# Designing a minibinder for RNA polymerase subunit F

The target is DNA-directed RNA polymerase subunit F from the DPANN group.

Target sequence: MTIHTKQFLTLAEVKEIVDKMEDGEKNEEIKSYLKKFTKLSKKDAAKLKEELTALNNVKVREENIIKLVDIVPKDAEDVNKIFVDTSLTEEETNAILEITKKY

Starting binder: SKEEGEEEKEITDNLGLAIEALAVFSVDDVQNIIKRPVKDERFRERAKEAAKLFKAILELEEFRKFLSPEMIEKLKNAIAEVDRRFGENQ

Computed backbone of the complex, before any changes:
């Protein structure tokens, strides 16, 4: 029995899966959500995920990286909204922004 | 044999991964908004759209079947919180 994977998926990855489904009334709301909130192509999302993973910061967990890729923060306020229960220093926040601002 | 349905099975397996990922991260979006004053329209809109997504997932067996009872409860709670916070007034 295959248990649903614990690997996290970005919205770009989810969108690719859903886009392979035939169009129909059943999946319209999911497709609409993904069309509205998926900011990056699958290729760019994968590249951003790799760069953020390369930070090797224990405070920046995989679930945080998924949110960073999905939201693509532009300033420290956006980063802080993603790290609600984690205290990042100014330097850690800026390191993230130096990566995400390129997207 | 079962292999004649292989394409349908692959789509179903991938859909399960997609539904679970959507549920997990969209519930997180709602929870983040509940914890903070929401003046950023992008996050407020995202939470409201997530609630619509959750309703669609819960209404259709084809989607709901991929979620644990615990996740289903989380989706229902998130819908209620969005309705409470944004359904009445700002």

All structures and binding changes here are computed predictions, not laboratory measurements.

## Trial 1: K35H/R46M/E49D

Binder K35 grazes target V84 and D85, R46 rests on target F37, and E49 meets target Y33 and F37 while salt-bridging K36. Against the starting design, the variant ranks lower for predicted binding and is dropped. H35 has no steady partner, but M46 and D49 keep the packing and salt bridge, leaving the cause unclear.

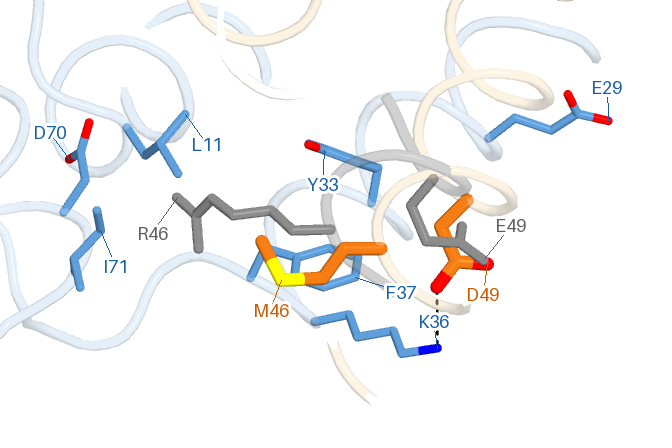
Binder E49D and R46M near target Y33, K36 and F37, with old side chains gray, new ones orange and target residues blue. Each close-up shows one of several predicted models, with close polar atoms joined by dashes; only those that persist from model to model count as bonds in the text.

## Trial 2: E20D/A21L/F63E

Binder E20 brushes target H4 and T5, A21 sits against target L9, and F63 covers target N27 and I30. Predicted affinity is down, so the start remains the current lead. L21 reaches target Q7 through L9, while E63 loses its hold. Crowding by the leucine or loss of aromatic packing could be responsible.

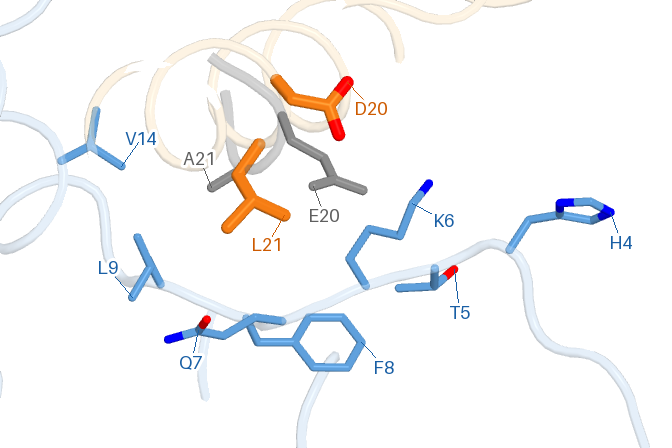
A21L and E20D beside target H4 through L9.

## Trial 3: N14W/L15Y/F25H

On the binder's first helix, N14 touches target I17, L15 target M21, and F25 target F8, E63, I66 and K67. Modelled affinity holds about steady, and the current lead stays. W14 and Y15 find no additional partners, suggesting that their bulk goes unused. H25 trades some packing for a hydrogen bond to the target L9 backbone.

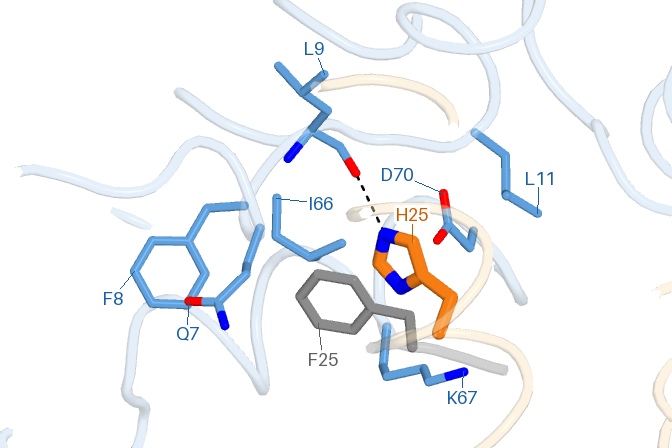
F25H among target F8, L9, I66 and K67.

## Trial 4: F43S

Binder F43, on the second helix, lies against target I71 and K81. With serine here, predicted binding gets better, and the variant becomes the current lead. S43 makes no steady contact, but the binder repositions: its F25 gains target L11 and D70, and its K52 reaches target E29. The ring may have held the binder in a less favorable placement.

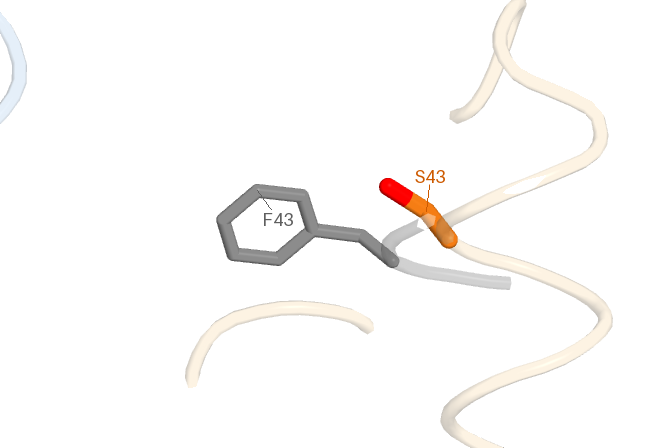
F43S, with the old binder laid onto the new pose and no target residue close enough to draw.

## Trial 5: R46M/A56N/I57W

Along the binder's second helix, R46 meets target F37, A56 meets target E29, and I57 grazes target I30. The predicted outcome is a large loss of affinity, and the variant is discarded. Each replacement keeps its partner, yet the pose moves and binder L22 leaves target Y33. Extra bulk at 56 or 57 may disturb the fit.

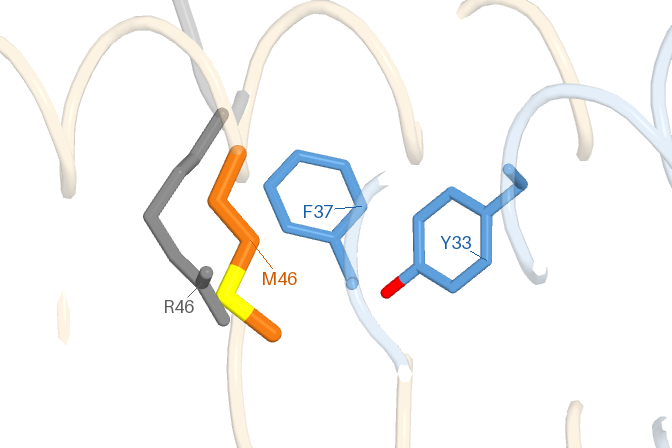
R46M beside target Y33 and F37.

## Trial 6: L17A/A21S/E49A

Binder L17 skims target T5, K6 and L9, and A21 touches target L9. Binder E49 pairs with target K36 but lies near the like-charged E29. Computed affinity increases, and all three mutations join the current lead.

A17 contacts target Q7, S21 hydrogen-bonds to the target L9 backbone, and A49 nestles against target Y33 and F37. The new hydrogen bond and relief of charge repulsion plausibly outweigh the lost salt bridge, though their shares cannot be separated.

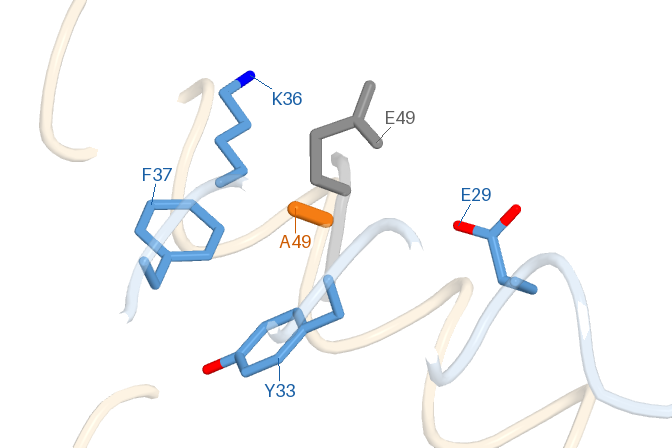
E49A near target E29, Y33, K36 and F37.

## Trial 7: S21Y

Binder S21 lies against target L9 and hydrogen-bonds to its backbone. The tyrosine variant ranks far below the current lead for predicted binding and is dropped. Y21 reaches target L9 through L11 and I66 and hydrogen-bonds to D70. However, the backbone bond disappears, and binder F25 changes partners. A small polar side chain apparently suits this site better than a ring with more contacts.

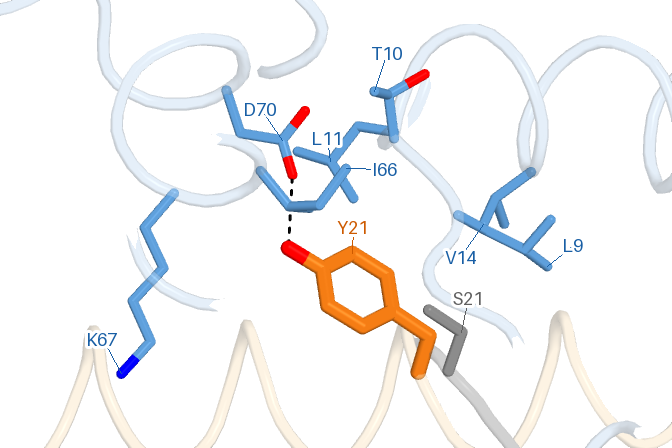
S21Y among target L9, T10, L11, I66 and D70.

## Trial 8: L15V/F25I/I57F

Binder L15 contacts target I17 and M21, F25 target F8, E63, I66 and K67, and I57 target I30. Predicted affinity is essentially flat, so the current lead stays. V15 lets go of target I17, while I25 and F57 keep their partners. These sites seem to tolerate some variety in nonpolar shape.

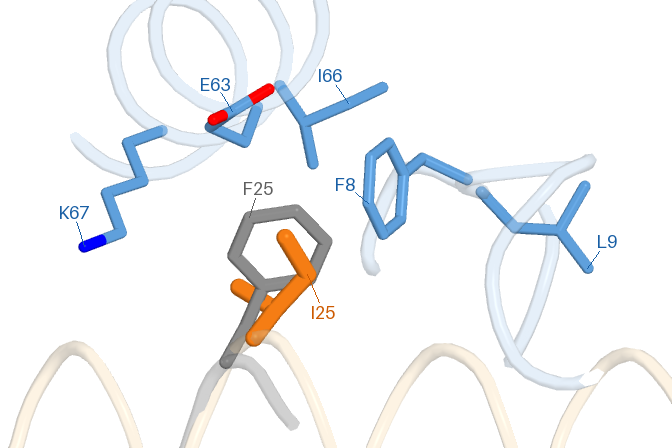
F25I against target F8, E63, I66 and K67.

## Trial 9: D28L/N32L/R46M

Binder D28 salt-bridges target K67, N32 brushes target K67 and V84, and R46 rests on target F37. Modelled affinity goes down, and the mutations are not kept. L32 settles on target V84 and M46 stays on F37, but L28 has no steady partner. Losing the charge pair is one plausible cost.

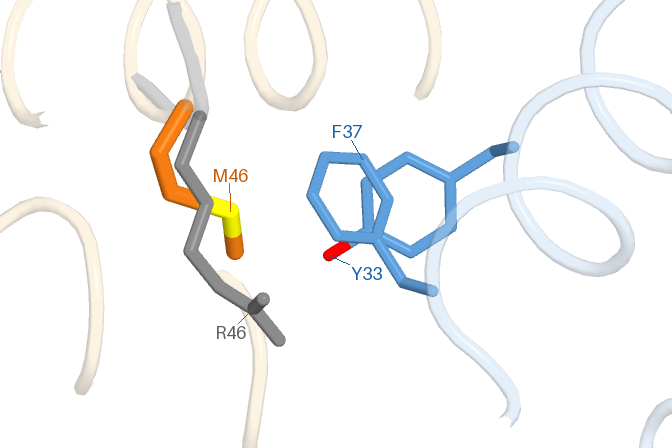
R46M near target Y33 and F37.

## Trial 10: V24R

Binder V24 makes only glancing contact with target K6. With arginine, predicted binding stays about where it was, and valine is retained. R24 lies along target K6 and F8, but brings its positive charge near the lysine's. Packing and repulsion may cancel.

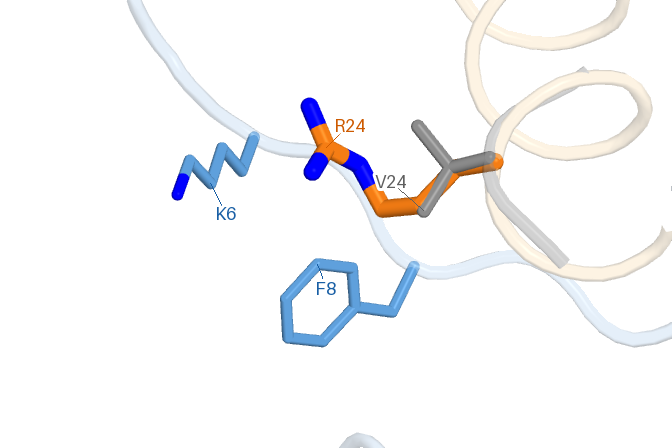
V24R beside target K6 and F8.

## Trial 11: E20R/S26A/E70Q

Binder E20 grazes target K6, S26 hydrogen-bonds to target Y33, and E70 has no steady partner. The prediction is a gain of affinity, making this the current lead.

R20 and Q70 hold no steady contacts and A26 only brushes target Y33, so direct contacts do not explain the gain. It may be indirect: binder S21 adds a hydrogen bond to the target F8 backbone, and binder L22 reaches target L34.

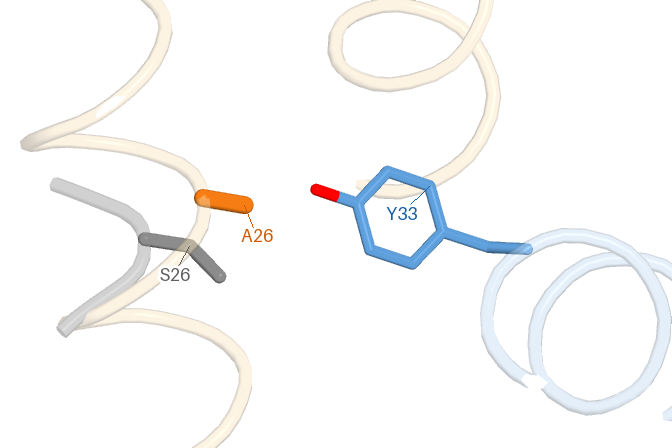
S26A beside target Y33.

## Trial 12: E6S/N32Q/K52R

Binder E6 and N32 have no steady partners, while K52 lies against target E29. Computed affinity holds, and the current lead is unchanged. S6 stays unengaged and Q32 skims target K81. R52 salt-bridges target E29 but also approaches K36, whose like charge may offset the benefit.

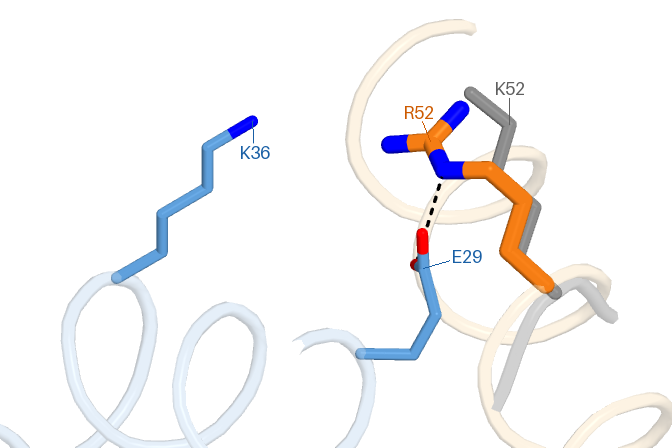
K52R with target E29 and K36.

## Trial 13: S43A

Binder S43 has no steady contact with the target. The alanine variant ranks about equally for predicted binding, and serine stays. A43 is also unengaged, suggesting that the gain in trial 4 comes from removing the ring rather than adding a hydroxyl.

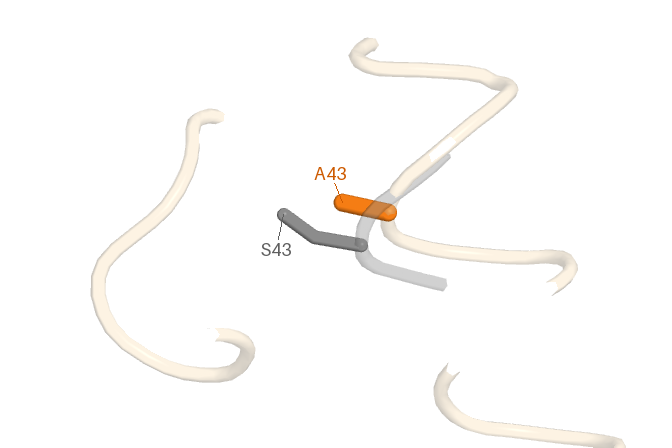
S43A, with no target residue close enough to draw.

## Trial 14: K2N/N32Q/E61P

Binder K2, N32 and E61 all lack steady target partners. Predicted affinity is flat, and none of the mutations is kept. Q32 brushes target K81 while N2 and P61 stay unengaged, so the interface probably changes little.

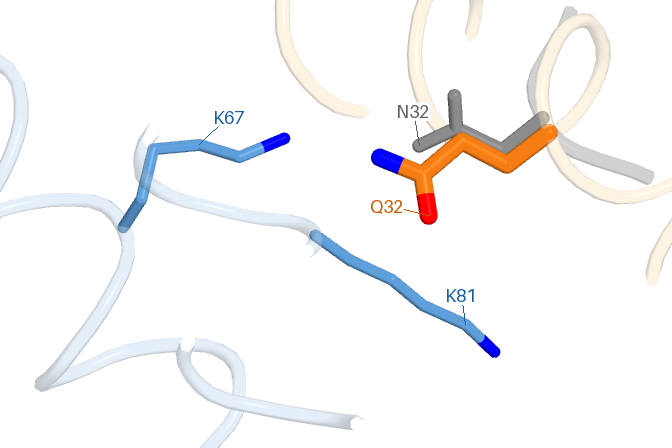
N32Q near target K67 and K81.

## Trial 15: R46M/E59L/K74I

Binder R46 rests on target F37, E59 has no steady partner, and K74 grazes target T5. Modelled affinity falls, and the current lead stands. M46 keeps target F37, L59 gains target K26, and I74 is unengaged, while binder S21 loses its bond to target F8. Every variant containing R46M ranks lower, which casts suspicion on it, although it is never tested alone.

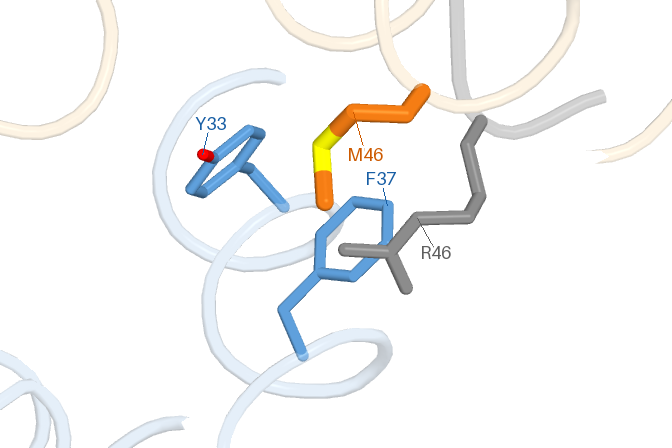
R46M alongside target Y33 and F37.

## Trial 16: S21M/R46W/L60S

Binder S21 hydrogen-bonds to the backbone of target F8 and L9, R46 meets target F37, and L60 meets target K26. Predicted binding gets much worse, and the variant is dropped. W46 and S60 keep their partners, but the pose shifts and M21 touches target F8 and L9 without either hydrogen bond. The missing hydroxyl probably contributes.

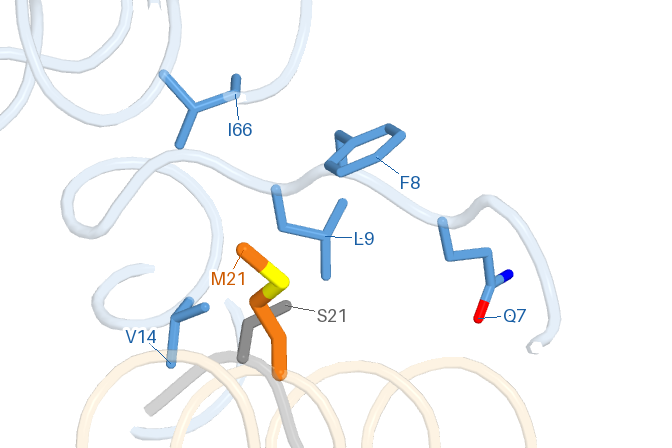
S21M beside target Q7, F8 and L9.

## Trial 17: S21Q/L53W/Q70V

Binder S21 bonds to the target's F8–L9 backbone, L53 lies on target I30 and Y33, and Q70 is unengaged. The prediction is a large loss of affinity, so the current lead stays. W53 adds target E29, and V70 finds no partner. Q21, though polar, makes neither backbone bond. It may be too long, and W53 may also crowd the interface.

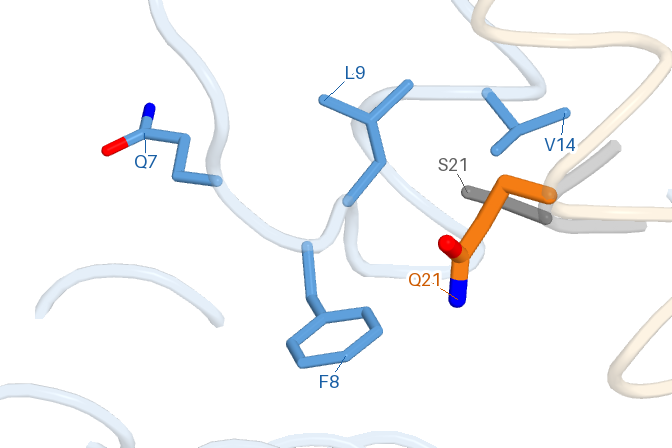
S21Q near target F8, L9 and V14.

## Trial 18: N14Y/S21I/L22M

Binder N14 touches target I17, S21 bonds to the target's F8–L9 backbone, and L22 contacts target V14, Y33 and L34. Computed affinity decreases sharply, and the mutations are discarded. Y14 adds target K6, I21 cannot make serine's hydrogen bonds, and M22 exchanges target V14 and Y33 for I30. Either of the last two changes could loosen the fit.

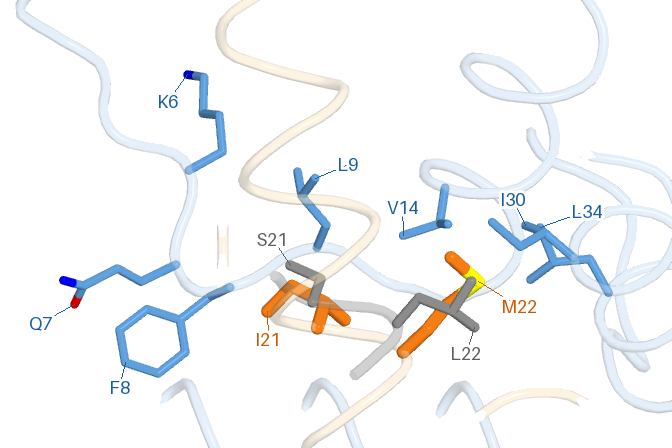
S21I and L22M among target Q7, L9, V14, I30 and L34.

## Trial 19: L15D/L22F/I57R

Binder L15 rests on target M21, L22 on target V14, Y33 and L34, and I57 on target I30. The variant ranks far below the current lead for predicted binding and is dropped. The pose shifts, and F22 trades target V14 for I30. D15 and R57 stay against their nonpolar partners, where charges are probably costly despite a new hydrogen bond from R57 to the target K26 backbone.

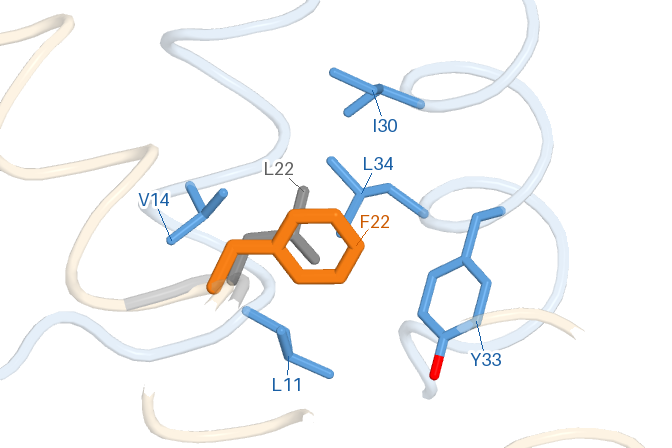
L22F among target V14, I30, Y33 and L34.

## What the target wants from a binder

The best design comes from trial 11 and carries L17A/E20R/A21S/S26A/F43S/E49A/E70Q. Its predicted binding is far better than the start's, and its interface is modelled with confidence.

Final binder: SKEEGEEEKEITDNLGAAIRSLAVFAVDDVQNIIKRPVKDERSRERAKAAAKLFKAILELEEFRKFLSPQMIEKLKNAIAEVDRRFGENQ

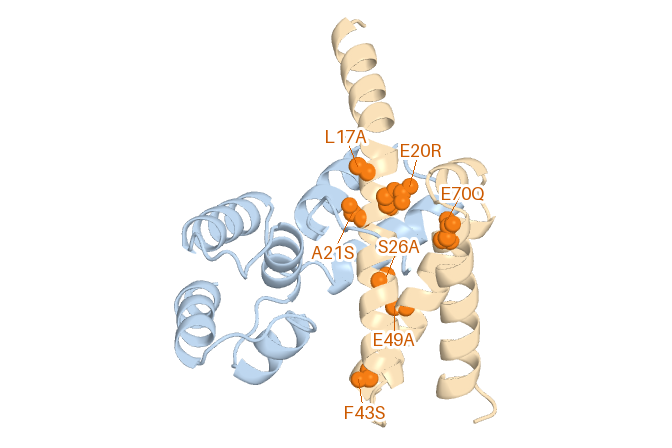
The final complex, with the target pale blue, the binder pale orange and side chains that differ from the start as orange spheres.

The predictions favor serine at binder position 21, where it hydrogen-bonds to the backbone of the target's F8–L9 loop. Every larger residue tried there accompanies a predicted loss, although only tyrosine is tested alone.

They also favor nonpolar side chains against the target's helices: binder L15 on target M21, L22 on target V14, Y33 and L34, and L53, I57 and F63 around target I30. Binder F25 adds packing on target L11 and Y33, though this position appears more tolerant. Small residues suit binder position 43 and, on evidence from combined mutations, 17, 26 and 49. Binder D28, paired with target K67, and R46, lying on target F37, are worth retaining.

The modelling argues against bulk at binder positions 21 and 43 and, less directly, against charges on the nonpolar patches. New contacts that bring like charges together, or that cost the backbone hydrogen bonds, show no predicted benefit.